# Editing an antibody Fv against an HxlR family transcriptional regulator

This site on a bacterial HxlR family transcriptional regulator mixes greasy and polar chemistry. Its mostly helical surface sets leucine, isoleucine, alanine and valine among acids, amides and threonines. A binder has to cover nonpolar surface while compensating any polar groups that it takes out of water.

Target sequence: MRQILDRIADKWSLLTIALLAGRTLRFTELRREIDGISQRMLARTLRHLERDGLVRRTVYPVVPPRVDYALTPLGGSLHETIQALVTWTETHQNEIAAARNDYDTRVEIA

Starting Fv: VH: QVQLVQSGAEVKKPGASVKVSCKAFGYTDDLYYIHWVRQAPGQGLEWVGWIIMMLRSTRYAQKFQGRVTMTRDTSISTAYMELSRLRSDDTAVYYCARGNIFNPNILFSWGQGTMVTVSS VL: DIQMTQSPSSVSASVGDRVTIACQASQYISNKLNWYQQRPGKAPQLLIYAANILGSGVPSRFSGSGSGTDFTLTINSLQPEDFATYYCQQGYTEDLTFGGGTKLEIK

Folding the sequences together gives this model.
């Protein structure tokens, strides 16, 4: 249970899911697109997403070998769920910020 | 809360370039798009393009291909739009607007606009 | 590019009136239609997204409907602050396009 929630909380996983929405990309294309990600971190991110059934890795028997990454149907379903969650946060962020400031003012006084 | 604050008005001559900035306040991450949308006096809204703050990706409307460059500096949460070889019909208010990485084409927040006047 | 056609281009109305604004896409855009309000001298603001979902802080007198190619914005019981220009925008493709706008003026 917590492992999927950890993917949603992980910045690199979120960026990778977002980039692969409706697209098929190679490792080098993903690394180029994600500013600041190391080769090791991207490889780990992709491995975790593949292990969770969210990303499909396809190896083409050509020279040199071509490896493509894409969202699975399950990964696409998760992408849609994340879209709804992010939209909720966008439309309520001022209300949340106001509540947080109100709480912090009361807690500091106490 | 989240606020986009743009650089001040610019007056330019034909053939010059202009660079407009858009600084984001109150956001703690770079998981968003900055779109640029312009509005000529008395006219409607025209999309210029977008840049993804966390990524290197940009997209420009075909009308502006070759004349517009969008860049960003994530250390100061600022996006830039540079338009070159200006002509009089580039006179417009230039807005930045923000979408998120999962809903890129919904413009949730807008900057105040930057008037760019191109005259000889 | 997807062409967005708004009608009417302008409308005069009184406080308390009900106004309907139409927007038509040249191609199928699902529910990926957003509405923006622009008050004179101000930046646009998100009003409605996904055809019928109200943006943050938008009063319930605003509503949107439609799917595919034909969309409407409805404002019930107009208020003085509603006199503005309204734009539709398709978000279906990566090349955003806006309608020509509908100016709502006080009668």
């Amino acid at each position: 249970m917590r492992q999927i929630l950890d993917r949603i909380a992980d910045k690199w996983s979120l960026l990778t899911i977002a980039l692969l929405a409706g697209r098929t990309l190679r490792f080098t294309e993903l690394r180029r697109e994600i500013d600041g990600i190391s080769q090791r971190m991207l490889a780990r991110t992709l491995r975790h997403l593949e292990r969770d059934g969210l990303v499909r890795r396809t190896v083409y028997p050509v020279v040199p070998p071509r490896v493509d990454y894409a969202l699975t149907p399950l990964g696409g379903s998760l992408h849609e769920t994340i879209q709804a969650l992010v939209t909720w946060t966008e439309t309520h962020q001022n209300e949340i910020a106001a509540a947080r400031n109100d709480y912090d003012t009361r807690v500091e006084i106490a | 809360q989240v606020q986009l604050v743009q650089s001040g008005a610019e007056v330019k001559k034909p053939g010059a370039s202009v660079k407009v900035s858009c600084k984001a306040f109150g956001y703690t991450d770079d998981l968003y798009y900055i779109h640029w949308v312009r509005q000529a006096p008395g006219q409607g809204l025209e999309w210029v393009g977008w840049i993804i703050m966390m990524l290197r990706s940009t997209r420009y409307a075909q009308k502006f291909q070759g004349r517009v460059t969008m860049t960003r500096d994530t250390s100061i949460s600022t996006a830039y739009m540079e338009l070159s070889r200006l002509r009089s019909d580039d006179t417009a208010v230039y807005y930045c607007a923000r979408g998120n990485i999962f809903n890129p084409n919904i413009l949730f927040s807008w900057g105040q606009g930057t008037m760019v006047t191109v005259s000889s | 590019d997807i062409q967005m056609t708004q009608s009417p281009s302008s409308v005069s109305a009184s406080v308390g009136d009900r106004v309907t604004i139409a927007c038509q896409a040249s191609q199928y855009i699902s529910n990926k239609l957003n509405w923006y309000q622009q008050r004179p001298g101000k930046a646009p603001q998100l009003l409605i997204y996904a055809a019928n979902i109200l943006g943050s802080g938008v009063p319930s007198r605003f509503s949107g409907s439609g799917s595919g190619t034909d969309f409407t914005l409805t404002i019930n019981s107009l208020q003085p602050e509603d006199f503005a220009t309204y734009y539709c925008q398709q978000g279906y493709t990566e090349d955003l396009t806006f309608g020509g706008g509908t100016k709502l003026e006080i009668k």

Numbering runs sequentially along each chain and follows no antibody convention. All structures and binding outcomes here are computed by a predictive model, and none is measured. Each round edits the parent sequence, meaning the best design so far.

## Round 1: heavy-chain N100H

Heavy-chain N100, in CDR-H3, rests against target V86 and hydrogen-bonds to target E90. Predicted affinity class for N100H: improved.

The histidine lies against V86 and E90 without that hydrogen bond. Elsewhere, heavy-chain L31 and L55 reach target L14 and L15, respectively, and heavy-chain R56 forms a backbone-to-backbone hydrogen bond with target E33. The ring may cover this partly nonpolar spot better than the amide does. N100H is carried forward.

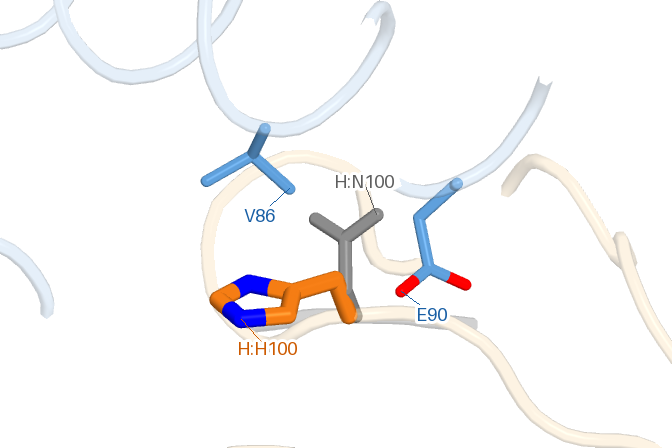
Heavy-chain N100H beside target V86 and E90, with the old side chain gray, the new one orange and target residues blue. The close-ups each come from a single predicted structure, whose polar contacts are dashed; the description keeps to bonds found in a majority of the models.

## Round 2: heavy-chain N105L

Heavy-chain N105, also in CDR-H3, has no persistent contact with the target. The predicted effect of N105L on binding, judged against the parent sequence, is neutral.

Leucine finds no partner either, so its extra hydrophobic surface probably goes unused. The parent sequence stands.

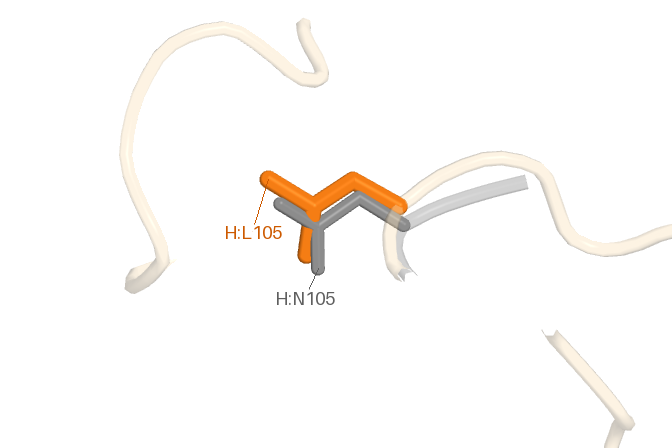
Heavy-chain N105L, with no target residue near enough to draw.

## Round 3: heavy-chain I101S

Heavy-chain I101, in CDR-H3, sits against target A18. Were the binder to take on I101S, the expected result would be a large loss of binding.

The model cannot place this variant reliably, so its contacts are unknown. A small, polar serine plausibly fails to cover the nonpolar surface around A18. The edit is dropped.

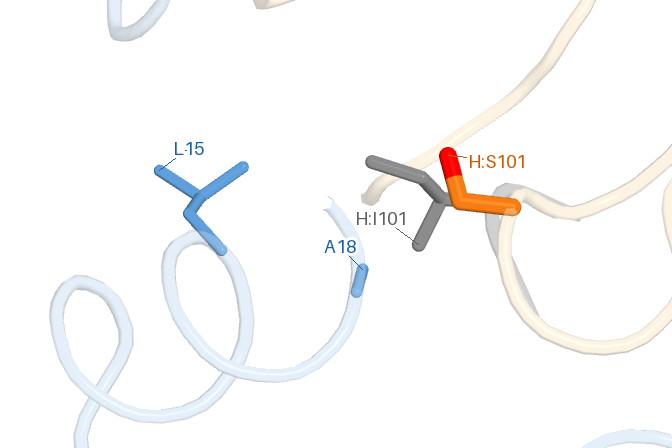
Heavy-chain I101S with target L15 and A18.

## Round 4: heavy-chain N103L

Heavy-chain N103, in CDR-H3, touches target Q83 and hydrogen-bonds to its backbone and to target T87. From what the model says, N103L likely enhances binding by a large margin.

Leucine gives up the hydrogen bonds and nestles among target Q83, V86 and T87, while heavy-chain F102 loses contact with target I17. Interface hydrogen bonds often do little more than replace bonds to water, so burying the methyl groups of V86 and T87 may be worth more. N103L joins the parent sequence.

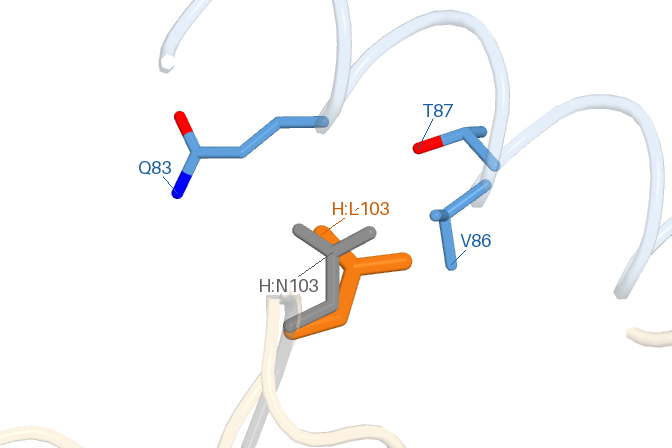
Heavy-chain N103L with target Q83, V86 and T87.

## Round 5: heavy-chain T58R and light-chain G55K

Neither heavy-chain T58 in CDR-H2 nor light-chain G55 in CDR-L2 engages the target consistently. The modelled affinity of the T58R and G55K variant, set against the parent sequence, comes out even.

Neither new side chain settles on the target, and light-chain S56 loses its hydrogen bond to the backbone of target T91. Positive charge without a partner seems to add little, despite the acids in the site. Neither edit is kept.

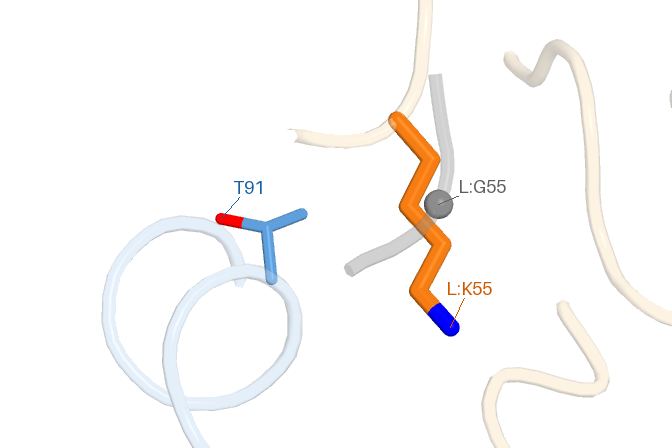
Light-chain G55K with target T91.

## Round 6: heavy-chain D30G and I101L

Heavy-chain D30, in CDR-H1, makes no lasting target contact, while heavy-chain I101 touches target A18. In the model, D30G together with I101L likely favors complex formation.

G30 stays off the target, but L101 spans target L15 and A18. Heavy-chain L31 gains target K11, heavy-chain F102 regains target I17, and light-chain Y49 hydrogen-bonds to the backbone of target T87. Heavy-chain V2 leaves target Q93. Leucine branches farther from the backbone than isoleucine and may fit this patch better, though its share cannot be separated from that of D30G. Both edits are carried forward.

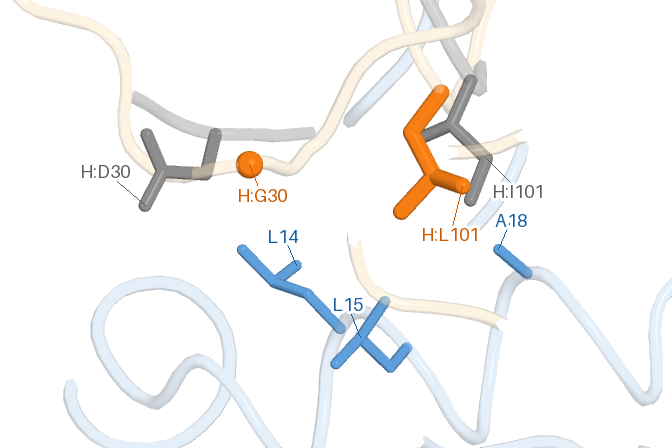
Heavy-chain I101L and D30G with target L14, L15 and A18.

## Round 7: heavy-chain I52P

Heavy-chain I52 lies in CDR-H2 without a regular partner on the target. Predicted affinity class for I52P: improved.

Proline has no partner either, but farther along the loop heavy-chain R56 now leans on target E33, and heavy-chain S57 adds a backbone hydrogen bond to it. Heavy-chain L31 and L103 lose target K11 and T87, respectively. Proline restricts the backbone and may hold the loop in a useful shape, an indirect effect that the contacts only suggest. I52P is kept.

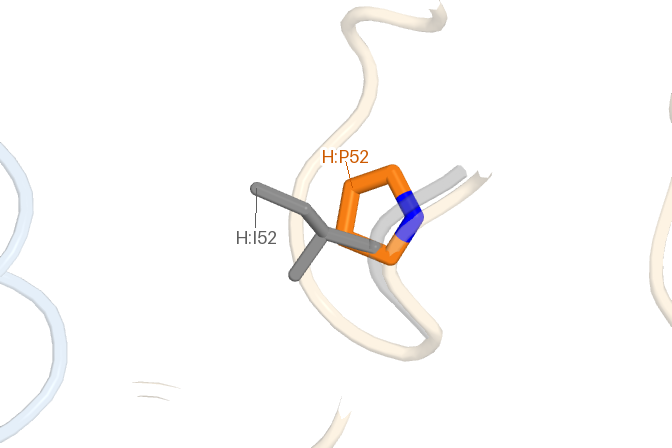
Heavy-chain I52P, with no target residue close enough to show.

## Round 8: heavy-chain S57G and light-chain Y49P

Heavy-chain S57 hydrogen-bonds to target E33 through its backbone and side chain. Light-chain Y49, in the framework, lies against target T87 and hydrogen-bonds to its backbone and to target T91. The computed effect of S57G with Y49P on binding, judged against the parent sequence, is neutral.

G57 lets go of the target, and P49 only grazes T91. Light-chain S56 loses its bond to the T91 backbone, while heavy-chain L103 recovers T87. The lost polar contacts may be worth little, or the recovered packing may offset them. The parent sequence is unchanged.

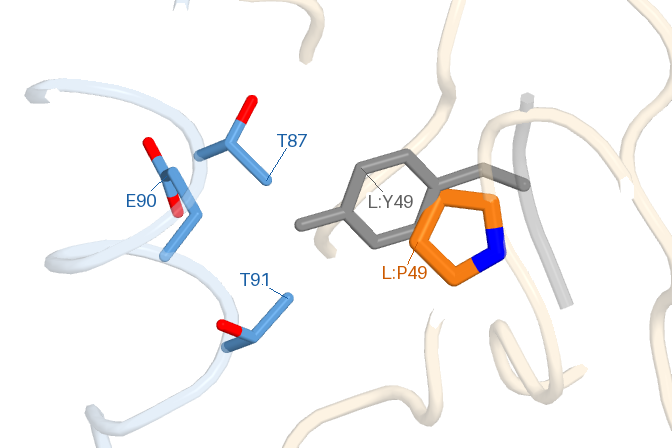
Light-chain Y49P with target T87, E90 and T91.

## Round 9: heavy-chain S57T

The parent sequence still has heavy-chain S57 hydrogen-bonded to target E33. Were the binder to take on S57T, the predicted result would be essentially no change in binding.

Threonine makes the same backbone and hydroxyl bonds, and its extra methyl group apparently adds nothing. Serine stays.

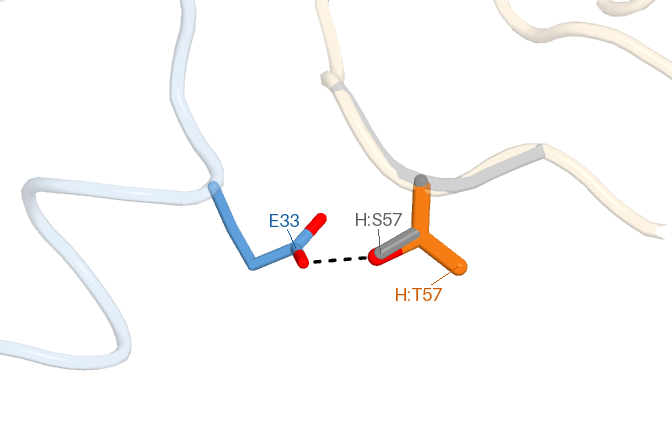
Heavy-chain S57T with target E33.

## Round 10: heavy-chain F102Y and light-chain I53Y

Heavy-chain F102 occupies a pocket lined by target L14, I17, A18, H79 and I82, and its backbone hydrogen-bonds to target Q83. Light-chain I53, in CDR-L2, touches target T87. From what the model says, F102Y with I53Y likely has no effect on binding.

Y102 keeps those contacts, presses against Q83 and adds hydrogen bonds to the backbones of L14 and A18. Y53 disengages, while heavy-chain L103 regains T87. Light-chain Y49 trades its hydrogen bonds to target T87 and T91 for packing against T91, and light-chain S56 loses its bond to the target N94 backbone. The pocket seems to accept tyrosine, although gains and losses could be cancelling. Neither edit is retained.

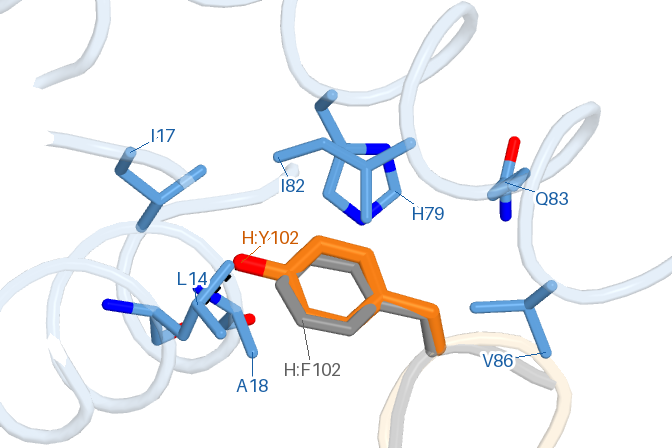
Heavy-chain F102Y with target L14, I17, A18, H79, I82, Q83 and V86.

## Round 11: heavy-chain L101V and F102L

Heavy-chain L101 covers target L15 and A18, next to heavy-chain F102 in its pocket. The predicted affinity of the L101V and F102L variant, set against the parent sequence, comes out behind.

V101 reaches only L15. L102 retains target L14, A18, I82 and the bond to Q83, but loses I17 and H79. Light-chain hydrogen bonds to target T87, T91 and N94 are also lost, while heavy-chain Y27, L31 and R56 add contacts with target E90, K11 and E33, respectively. The smaller side chains probably underfill the nonpolar surface, though neither can be blamed alone. Both edits are dropped.

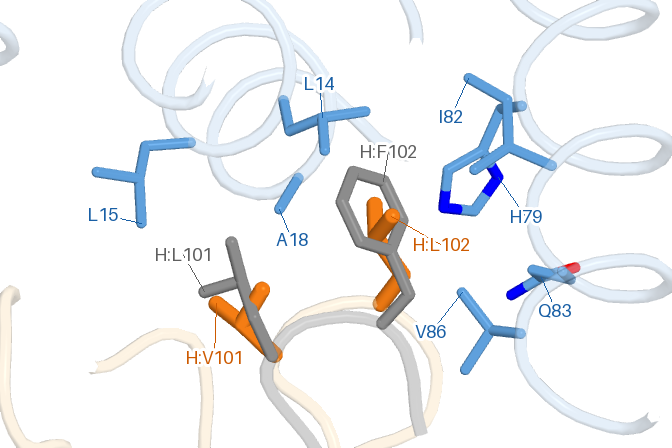
Heavy-chain F102L and L101V with target L14, L15, A18, H79, I82, Q83 and V86.

## Round 12: light-chain I53N

Light-chain I53 rests on target T87. As modelled, I53N likely leaves complex formation unaffected.

Asparagine holds no stable contact. Light-chain Y49 again swaps its hydrogen bonds for packing against target T91, and heavy-chain F102 picks up side-chain contact with target Q83. As in round 10, the I53 contact looks dispensable. The parent sequence stands.

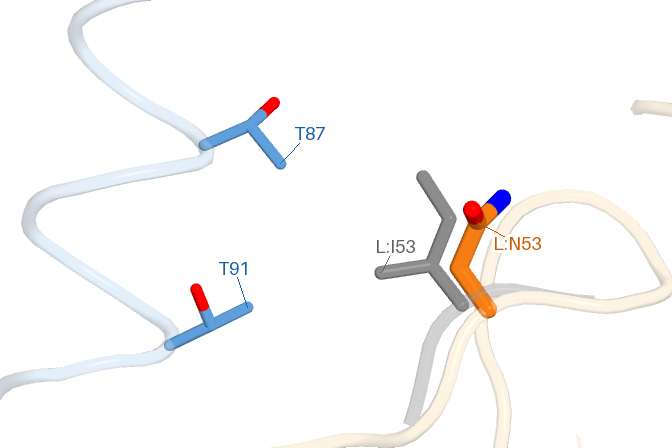
Light-chain I53N with target T87 and T91.

## Round 13: heavy-chain F102Q

The ring of heavy-chain F102 contacts target L14, I17, A18, H79 and I82. Predicted affinity class for F102Q: compromised.

Glutamine hydrogen-bonds to H79 and the L14 backbone, keeps the backbone bond to target Q83, and touches I82 and target V86. Heavy-chain L31 gains target K11, and heavy-chain L101 gains L14. The new bonds apparently cannot repay the loss of broad ring packing and the cost of burying an amide. F102 stays.

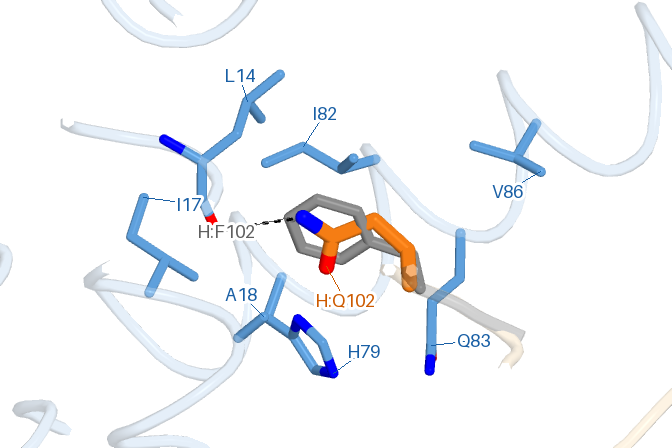
Heavy-chain F102Q with target L14, I17, A18, H79, I82, Q83 and V86.

## Round 14: heavy-chain T58K

Heavy-chain T58 has no sustained contact with the target. The expected effect of T58K on binding, judged against the parent sequence, is neutral.

Lysine, like arginine in round 5, finds no partner, which probably explains the indifference. The edit is not kept.

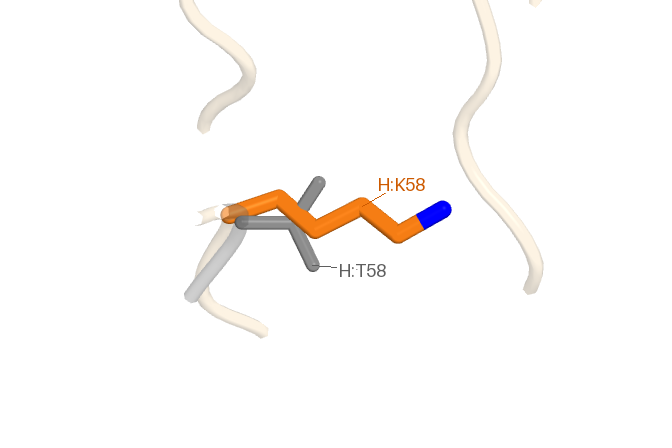
Heavy-chain T58K, with no target residue within drawing range.

## Round 15: heavy-chain L31F and L101A

Heavy-chain L31, in CDR-H1, touches target L15, and heavy-chain L101 touches target L15 and A18. Were the binder to take on L31F and L101A, the predicted result would be a loss of binding.

F31 spreads over target K11, L14 and L15, but A101 only brushes A18, and heavy-chain L55 loses L15. Shrinking position 101 is a plausible cause, consistent with rounds 3 and 11, although F31 may also contribute. Neither edit is carried forward.

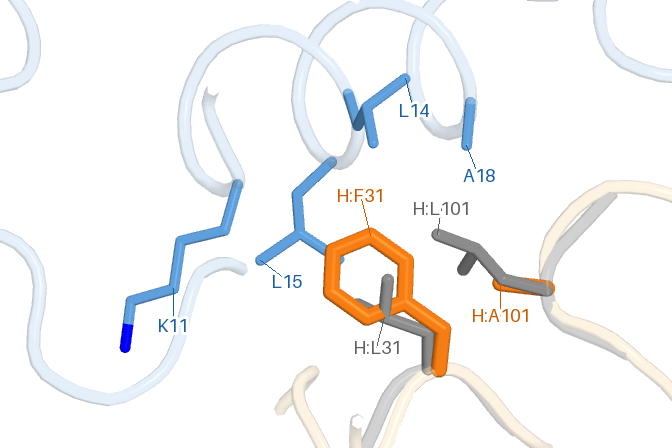
Heavy-chain L31F and L101A with target K11, L14, L15 and A18.

## The best design

The best design is the parent sequence reached in round 7, carrying heavy-chain D30G, I52P, N100H, I101L and N103L with the light chain unchanged. It is predicted to bind far better than the start, and its interface is modelled with confidence.

Final Fv: VH: QVQLVQSGAEVKKPGASVKVSCKAFGYTDGLYYIHWVRQAPGQGLEWVGWIPMMLRSTRYAQKFQGRVTMTRDTSISTAYMELSRLRSDDTAVYYCARGHLFLPNILFSWGQGTMVTVSS VL: DIQMTQSPSSVSASVGDRVTIACQASQYISNKLNWYQQRPGKAPQLLIYAANILGSGVPSRFSGSGSGTDFTLTINSLQPEDFATYYCQQGYTEDLTFGGGTKLEIK

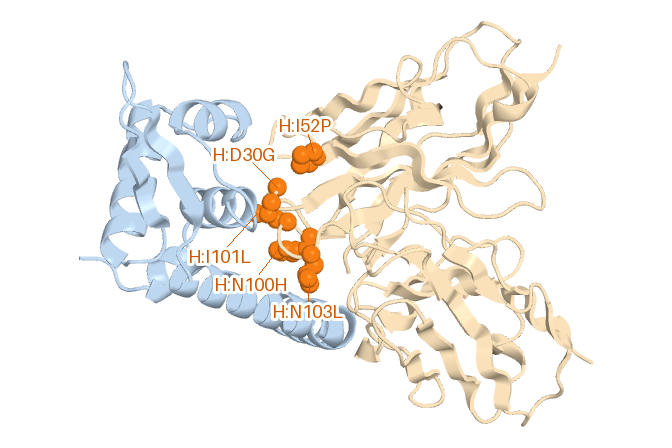
The whole final complex, with the target pale blue, the binder pale orange and side chains that differ from the start as orange spheres.

## What this target wants

The predictions favor a largely hydrophobic CDR-H3. On the heavy chain, that means histidine at 100 over target V86, a large aliphatic residue at 101 over target L15 and A18, an aromatic ring at 102 between target L14 and I82, and leucine at 103 against target Q83 and V86. They also favor proline at heavy-chain 52, perhaps for loop shape.

Around this core, heavy-chain M54 and L55 cover target W12, L15, L19 and I34. Heavy-chain R56 and R72 form salt bridges with target D35, as heavy-chain R98 does with target E90. These binder positions are never varied, so their worth is untested.

Unpaired positive charge and hydrophobic surface that misses the target bring no predicted gain, and the light-chain contacts tested appear tolerant of change. What the predictions argue against is a small or polar residue at heavy-chain 101, or giving up nonpolar packing at heavy-chain 102 and 103 for hydrogen bonds.